# Recognition of a DUF4325 domain-containing protein by a helical minibinder

The target is a DUF4325 domain-containing protein from Bacillales. The site poses a problem of mixed chemistry: the aromatic rings of target Y18, Y24, F54 and W89 share a surface of loops and helices with the charges of target R22 and D56. A binder has to cover the rings without leaving the polar groups short of partners. All structures and outcomes here are computed by structure prediction, and none comes from a binding measurement.

Target sequence: MLRIPVAEYLRAIVGAPYLATRPYGRQVRERVITVIQGTSNESIVNLDFEGVQFLDYSGSDELVVMLMNRIVNNELGLRYLVLSNLMEWHRENILVALERTKKHSLLEIRSEGLFLLGKVKPMLVNVLRAVYNQHVETARALADIAGHEINLASTKLSQLYQQRLIIRVESVLPEGGRQYMYRPVLPLTFHLE

Starting binder, 63 residues: DKENKEIIKIMKKIFNLAEKAKKDGTDASKEIAELIEELKRLFGGNDDLRNSIEELIKELKRL

Predicted complex (target, then binder):
Amino acid sequence: MLRIPVAEYLRAIVGAPYLATRPYGRQVRERVITVIQGTSNESIVNLDFEGVQFLDYSGSDELVVMLMNRIVNNELGLRYLVLSNLMEWHRENILVALERTKKHSLLEIRSEGLFLLGKVKPMLVNVLRAVYNQHVETARALADIAGHEINLASTKLSQLYQQRLIIRVESVLPEGGRQYMYRPVLPLTFHLE
Amino acid sequence: DKENKEIIKIMKKIFNLAEKAKKDGTDASKEIAELIEELKRLFGGNDDLRNSIEELIKELKRL
């Protein structure tokens, strides 16, 4: 897991641990992208907000939402984004930014486990719980639990992978076929706010 | 860029005043309000800065 100490980047670029103004948010995002592109062996990126004293909507949009957009669009290789050490009121500003775009959801590490920031379709919430909390790894296993046809289960799992909310790997079956296997981004209990 | 640096300077003054007033048990709300009005005068035509000022006021209420 690649840890990004956001407050340290803010102090270096902004001169204070404030994620504020779009130009500064953009500069921090570009520094984070440079670091991500310099690390080919880390698929999981953790934006660590420890020590961030101020965070507004504009800085959150530039750093967090636009970084997630780059990840989902495969502009940074195959990456998964998680946030950690958010104060409650800072989380609220990130939620506002996600709500205004309505394109992305994020994963947040808390003491209780992994939380979804933003919204996904209700049918996909059940799939998230299946992968994270019930350890479902295949479209067949999901179809069995959810009472779905395998094609529908496969589509839902693929949609969550495309949003980078679950990991997908290709594996070779013992009988010689190929299938996708799915797993949590982190081995943590999933919670919905 | 000079505008963003000045914004950060004024924000630092505001947070420093709020922190000192809390430690000292004193009231700095007039001085803070004057700095917020200065931010609004200098930068209030920018929608993003207006949002920043609104969030700053909320953060100060939590102190």
């Amino acid at each position: 897991m690649l840890r990004i100490p956001v407050a340290e980047y803010l102090r270096a670029i902004v001169g204070a641990p404030y994620l504020a103004t779009r130009p500064y948010g953009r500069q921090v995002r570009e520094r984070v992208i440079t670091v991500i592109q310099g690390t080919s062996n880390e698929s999981i990126v953790n934006l660590d907000f420890e020590g961030v004293q101020f965070l507004d909507y504009s800085g959150s949009d530039e750093l967090v939402v636009m970084l997630m957009n780059r990840i989902v669009n495969n502009e940074l290789g195959l990456r998964y984004l998680v946030l950690s050490n958010l104060m409650e009121w800072h989380r609220e500003n990130i939620l506002v930014a996600l709500e205004r775009t309505k394109k992305h959801s994020l994963l947040e590490i808390r003491s209780e486990g992994l939380f979804l920031l933003g919204k996904v379709k209700p049918m996909l919430v059940n799939v998230l719980r299946a992968v994270y909390n019930q350890h479902v790894e295949t479209a067949r296993a999901l179809a069995d639990i959810a009472g779905h046809e395998i094609n529908l289960a496969s589509t839902k799992l693929s949609q969550l992978y495309q949003q980078r909310l679950i990991i997908r790997v290709e594996s070779v079956l013992p009988e010689g076929g190929r299938q996708y296997m799915y797993r949590p981004v982190l081995p943590l209990t999933f919670h919905l706010e | 860029d000079k505008e963003n640096k000045e914004i950060i300077k004024i924000m630092k003054k505001i947070f420093n005043l709020a922190e000192k007033a809390k430690k000292d048990g004193t009231d700095a709300s007039k001085e803070i309000a004057e700095l917020i009005e200065e931010l609004k005068r200098l930068f209030g035509g920018n929608d993003d800065l207006r949002n920043s000022i609104e969030e700053l006021i909320k953060e100060l209420k939590r102190l």

On the binder's first helix, N4, I7, I8, M11, K12 and F15 face the target, chiefly the stretch from V14 to Y24. On its third helix, D48, N51, S52, E55, L56, E59 and R62 run from target R22 past F54 to W89.

All changes are made in the binder. Each variant is compared with the parent sequence, the best design so far, and its changes are carried forward only if it improves on that parent.

## 1. I8L/L56I/R62K

With I8L/L56I/R62K, the modelled interaction gets much weaker. In the parent, I8 lies against target V14, Y18 and Y24, L56 against target F54, and R62 against target W89. Two changes merely move a side-chain branch and the third keeps a positive charge, yet the variant has no reliable docked arrangement. The loss cannot be traced to any one change.

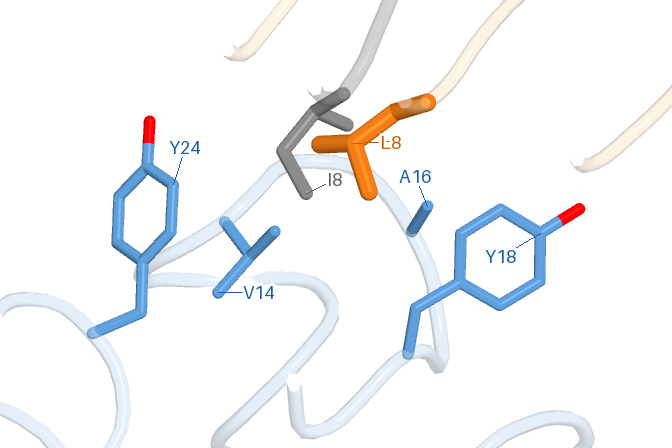
I8L beside target V14, A16, Y18 and Y24, with the old side chain gray, the new one orange and target residues blue. Each close-up shows one of several predicted models, with close polar atoms joined by dashes; some don't hold up in repeat predictions, and the text doesn't count them.

## 2. F15A/E55Q

F15A/E55Q is predicted to be severely damaging. F15 on the first helix covers target Y18 and F54, whereas alanine reaches only F54. On the third helix, Q55 still touches target N93 but lacks the glutamate's hydrogen bond to it and its packing against target F54 and D56. Binder E59 also loses its hydrogen bond to target W89. Removing a ring from an aromatic cluster is a plausible cost, though the two changes are not separated.

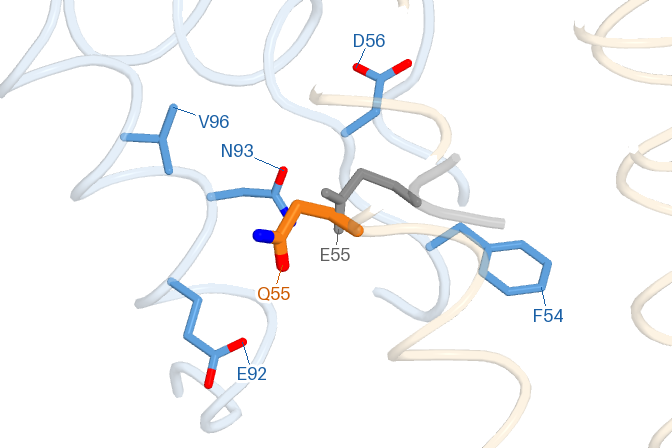
E55Q with target F54, D56, E92, N93 and V96.

## 3. M11F/N51S/R62M

Predicted affinity is essentially unchanged by M11F/N51S/R62M. Phenylalanine takes over the methionine's contacts with target Y18 and F54, and M62 rests on target W89 as arginine does. The shorter S51 gives up the asparagine's packing and backbone hydrogen bond at target Y57. That bond appears dispensable, unless the other changes compensate. The parent is kept.

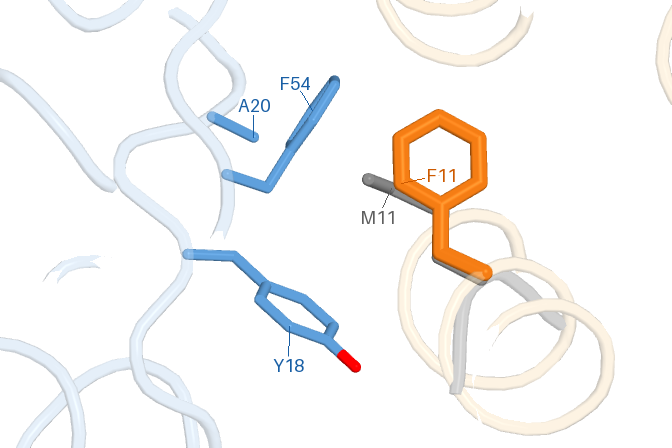
M11F with target Y18, A20 and F54.

## 4. N4W/L56W

The modelled interface deteriorates sharply with N4W/L56W. Near the start of the first helix, the parent's N4 hydrogen-bonds to target T21 and lies against P23 and Y24, while L56 meets target F54. With tryptophan at both positions, the binder cannot be placed with confidence. One or both large rings may exceed the available room.

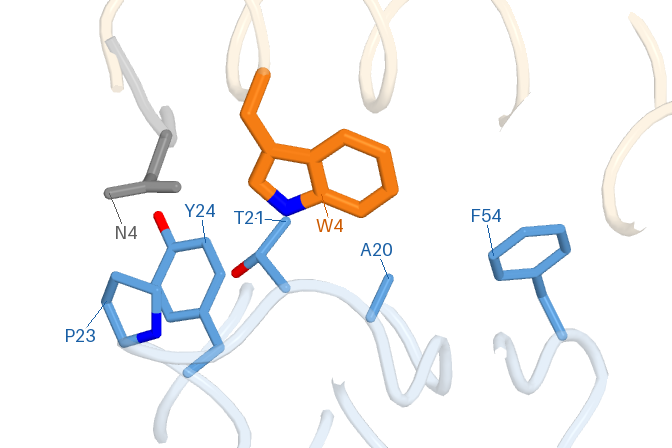
N4W with target A20, T21, P23, Y24 and F54.

## 5. I7M/G45E

I7M/G45E is predicted to be advantageous and becomes the parent sequence. M7 only grazes target T21, which isoleucine packs against, and binder L49 now contacts that threonine. Position 45, in a loop, has no lasting target contact as either glycine or glutamate. A small adjustment between the binder's helices is conceivable, but the contacts do not clearly explain the gain.

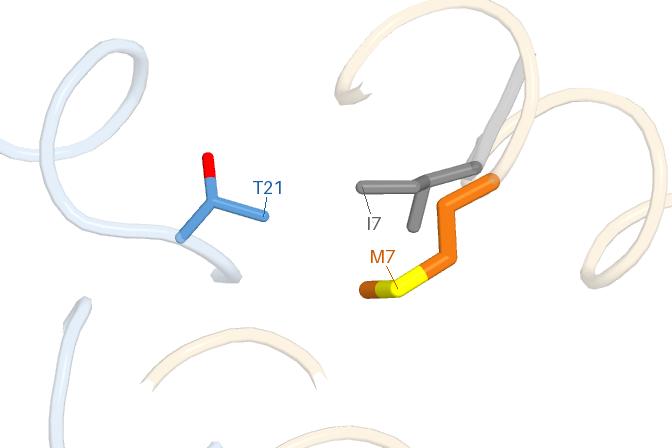
I7M beside target T21.

## 6. D48N/S52L/L56K

Predicted affinity decreases steeply with D48N/S52L/L56K, and no dependable pose remains. In the parent, D48 forms a salt bridge with target R22 and a hydrogen bond to S58, S52 hydrogen-bonds to target D56, and L56 packs against target F54. The variant removes an acid and a hydroxyl from their partners and puts a charge in place of a hydrophobic contact. Any of these could disrupt the face of the third helix.

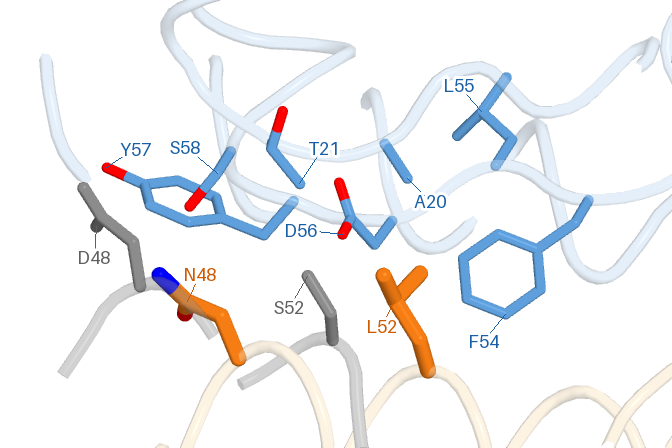
S52L and D48N, with the variant laid onto the earlier design's pose, beside target A20, T21, F54, L55, D56, Y57 and S58.

## 7. N4R/L17A/E55Q

N4R/L17A/E55Q is predicted to be tolerated, with no gain to displace the parent. R4 keeps the packing against target T21, P23 and Y24 without the hydrogen bond, and position 17 stays off the interface. Q55 preserves the glutamate's contacts, including the hydrogen bond to target N93, which suggests that F15A was the larger problem in variant 2.

Elsewhere, binder D48 trades its salt bridge with target R22 for a backbone hydrogen bond and touches target T21 in place of binder L49. Binder R62 gains a salt bridge to target E92, while binder E59 loses its hydrogen bond to target W89. These shifts may roughly cancel.

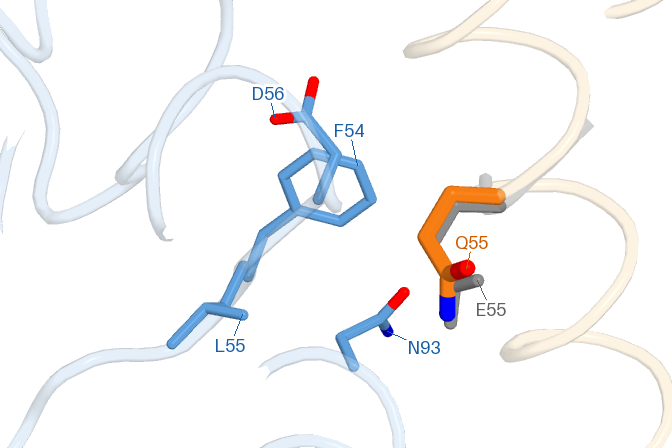
E55Q with target F54, L55, D56 and N93.

## 8. R62A

R62A makes the modelled interaction weaker. Alanine, at the end of the third helix, still touches target W89, but a methyl group can cover less of an indole ring than arginine can. Since methionine was tolerated in variant 3, side-chain length may matter more here than charge.

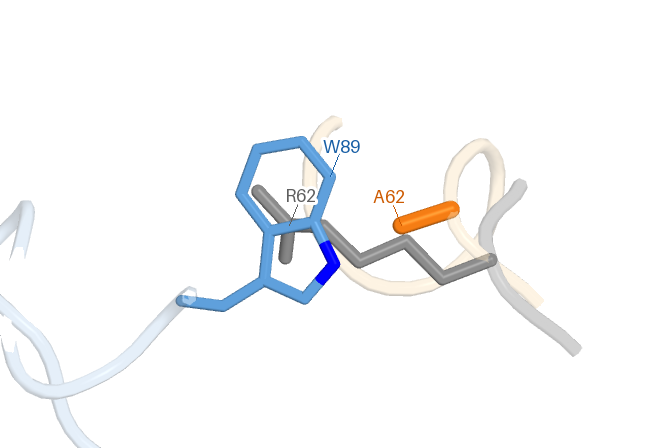
R62A beside target W89.

## 9. I8L

On its own, I8L causes a large decrease in predicted affinity. Leucine retains target Y18 and Y24 but loses V14. The two side chains are isomers of similar hydrophobicity, so the likely issue is shape: isoleucine branches closer to the backbone and may fit this patch better. This change could by itself account for much of the loss in variant 1.

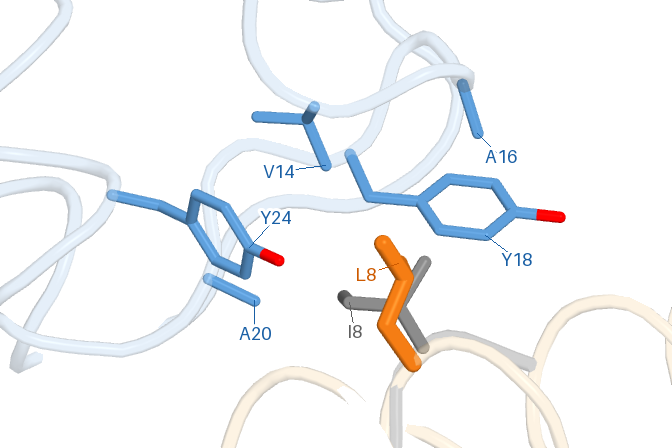
I8L with target V14, A16, Y18, A20 and Y24.

## 10. E59F

With E59F, the modelled interface improves, and the variant becomes the parent sequence. Both residues pack against target F54 and W89, but phenylalanine cannot make the glutamate's hydrogen bond to W89. A nonpolar ring probably suits these aromatic neighbours better than a carboxylate, which is costly to strip of water. Binder R62 also gains a salt bridge to target E92. The gain comes even though binder D48 loosens from target R22 and binder E55 loses its hydrogen bond to target N93.

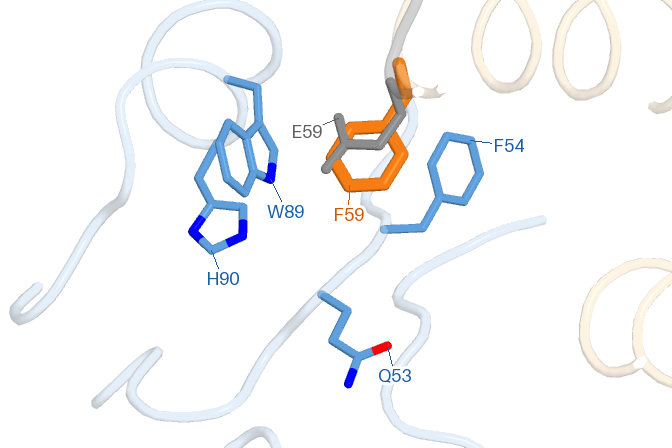
E59F with target Q53, F54, W89 and H90.

## 11. D1Q/K12Y/F59Y

D1Q/K12Y/F59Y is predicted to be damaging. K12 hydrogen-bonds to the backbone of target G15 and packs against A16 and Y18, whereas tyrosine loses the bond and only brushes those residues. Y59 keeps target F54 and W89, and the terminal Q1 makes glancing contact with target P23 and Q27. The lysine is the most visible loss, although a cost from the new hydroxyl at position 59 cannot be excluded.

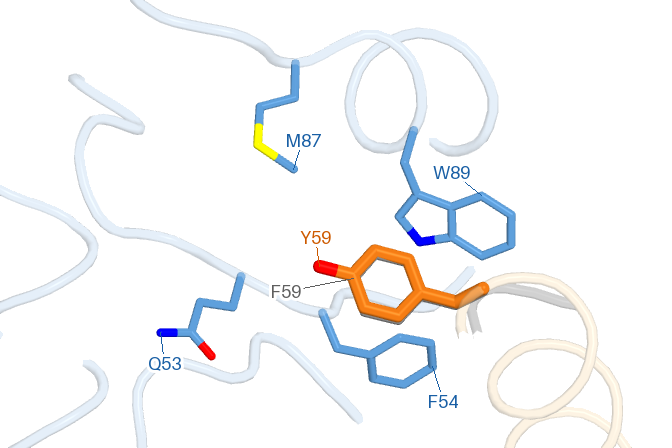
F59Y with target Q53, F54, M87 and W89.

## 12. N4H/D48E/S52T

The modelled interaction gets stronger with N4H/D48E/S52T, which becomes the parent sequence. D48 has only marginal contact with target R22, while the longer E48 packs against target T21, R22 and S58 and hydrogen-bonds to the R22 backbone. T52 keeps the serine's hydrogen bond to target D56 and adds packing against F54, presumably through its methyl group. H4 retains target T21, P23 and Y24 without the asparagine's hydrogen bond.

Added reach and packing may together outweigh two apparent costs: binder L49 leaves target T21, and binder E55 now sits near the like charge of target D56.

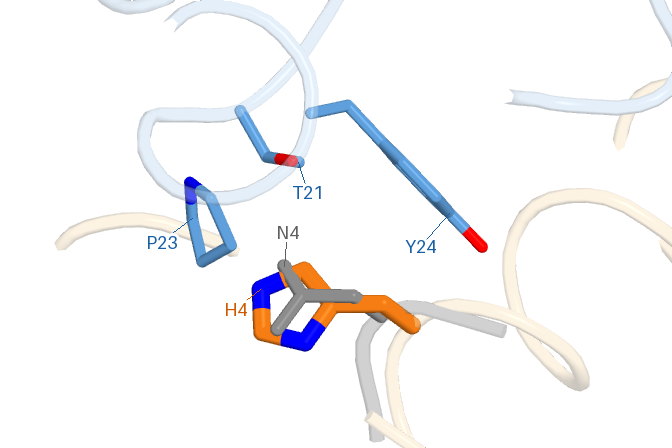
N4H with target T21, P23 and Y24.

## 13. I8L/K58W

For I8L/K58W, predicted affinity decreases greatly. L8 contacts target V14 and Y24, as I8 does in this parent, and W58 on the third helix replaces the lysine against target W89. Binder H4, however, loses target Y24. The contacts explain little of so large a drop. Variant 9 makes I8L the likelier cause, but its cost evidently need not involve losing target V14.

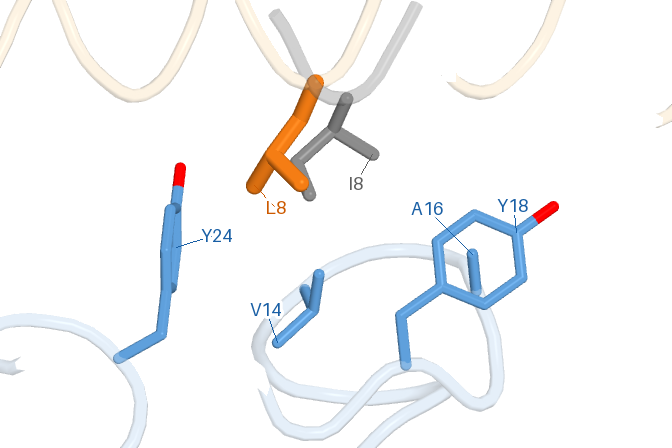
I8L with target V14, A16, Y18 and Y24.

## 14. M7L

M7L leaves the modelled interaction about as strong as before. Leucine, like methionine, only skims target T21, so this peripheral position seems to accept either nonpolar shape. The parent keeps M7.

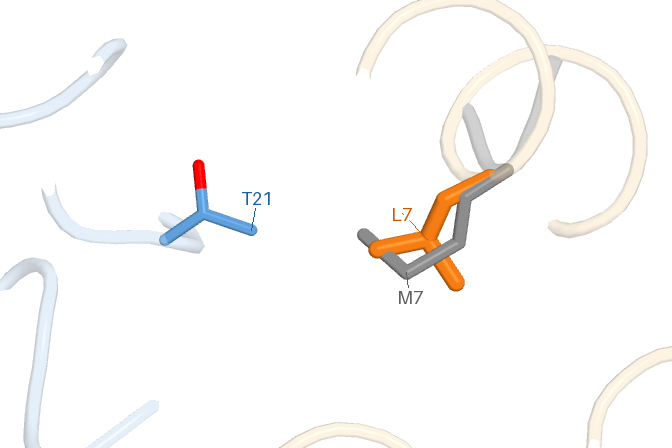
M7L beside target T21.

## 15. H4V/E48D

The modelled interface deteriorates with H4V/E48D. Valine keeps target T21 and Y24 but no longer reaches P23. D48 holds none of the glutamate's contacts with target T21, R22 and S58. Aspartate does engage this region in the starting design, so the need for extra length may depend on the surrounding sequence. Either change could contribute.

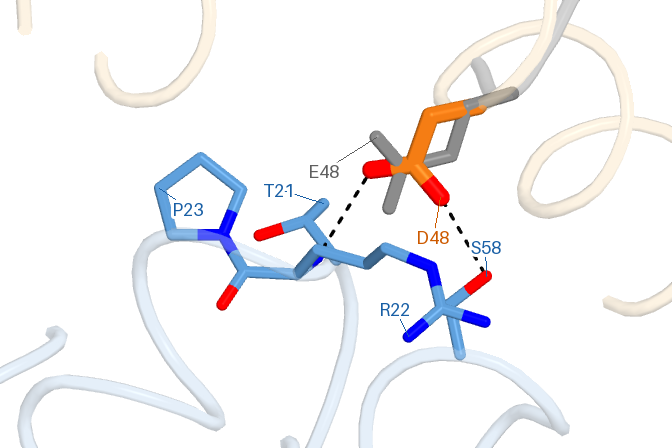
E48D with target T21, R22, P23 and S58.

## 16. I8K/E55R

I8K/E55R makes the modelled interaction far weaker. K8 still packs against target V14 and Y24, and adds hydrogen bonds involving the backbone at V14 and Y18. R55 removes the like-charge pairing and keeps target F54 and W89, but loses the packing against D56 and the hydrogen bond to the Y57 backbone.

Binder M11, K12 and T52 gain contacts with target A20, Y18 and D56 respectively, while binder H4 loses target Y24 and binder K12 loses target A16. The new contacts do not rescue the variant, perhaps because a charged lysine is a poor substitute for isoleucine in a nonpolar patch.

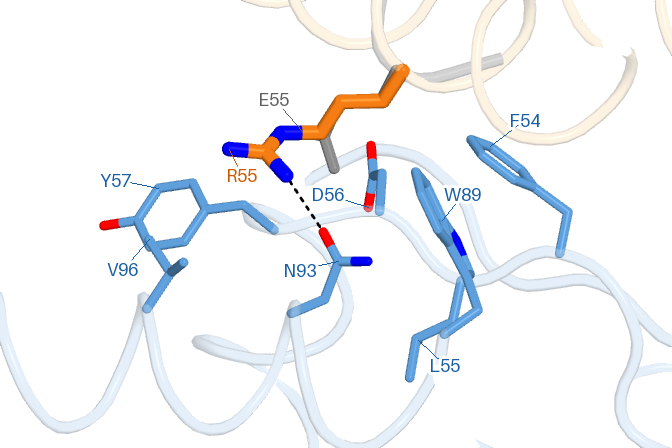
E55R with target F54, L55, D56, Y57, W89, N93 and V96.

## 17. E48L/F59M

E48L/F59M is predicted to be highly damaging. Leucine cannot accept the hydrogen bond from the target R22 backbone, and it keeps none of the glutamate's contacts. M59 still touches target Q53, F54 and W89, though without a flat ring to lay against them. Binder E55 regains its hydrogen bond to target N93 and moves clear of the D56 charge, but loses Y57 and W89. Both ends of the third helix may suffer, in proportions that are unknown.

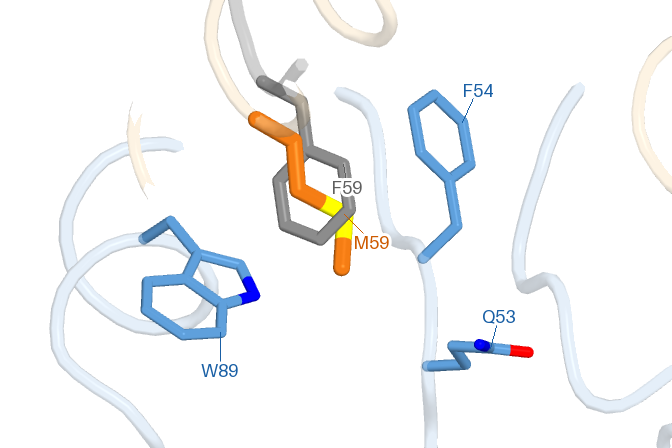
F59M with target Q53, F54 and W89.

## The resulting design

The best design is variant 12, which carries N4H/I7M/G45E/D48E/S52T/E59F relative to the start. Its modelled interaction is much stronger than that of the starting binder, and its interface is predicted with confidence.

Final binder: DKEHKEMIKIMKKIFNLAEKAKKDGTDASKEIAELIEELKRLFGENDELRNTIEELIKFLKRL

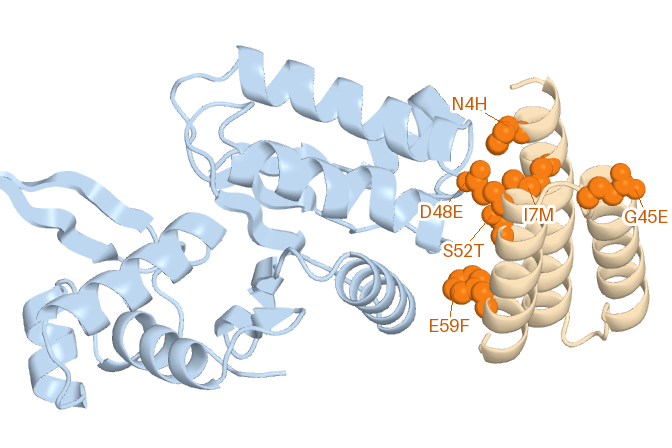
The whole final complex, with the target pale blue, the binder pale orange and the side chains that differ from the start as orange spheres.

## What the target asks of a binder

On the binder's first helix, the predictions favor isoleucine at position 8, against target V14 and Y24. Every variant that replaces it fares far worse, even with leucine alone. They also favor large nonpolar side chains at 11 and 15 over target Y18 and F54, and lysine at 12 by the target G15 backbone, although those preferences rest on combined changes. Positions 4 and 7 appear more permissive.

On the third helix, the predictions favor glutamate at 48 by target R22, threonine at 52 to serve both target D56 and F54, and the retention of leucine at 56. Position 55 accepts glutamate or glutamine. The clearest single gain is phenylalanine at 59, against target F54 and W89. Position 62 appears to need a long side chain beside target W89, and the final design's arginine also forms salt bridges with target E88 and E92.

The predictions argue against trimming the side chains that cover the target's rings, placing charges at binder positions 8 or 56, and making 48 or 52 nonpolar. Bulk alone is no remedy either, since both variants that introduce tryptophan fare much worse.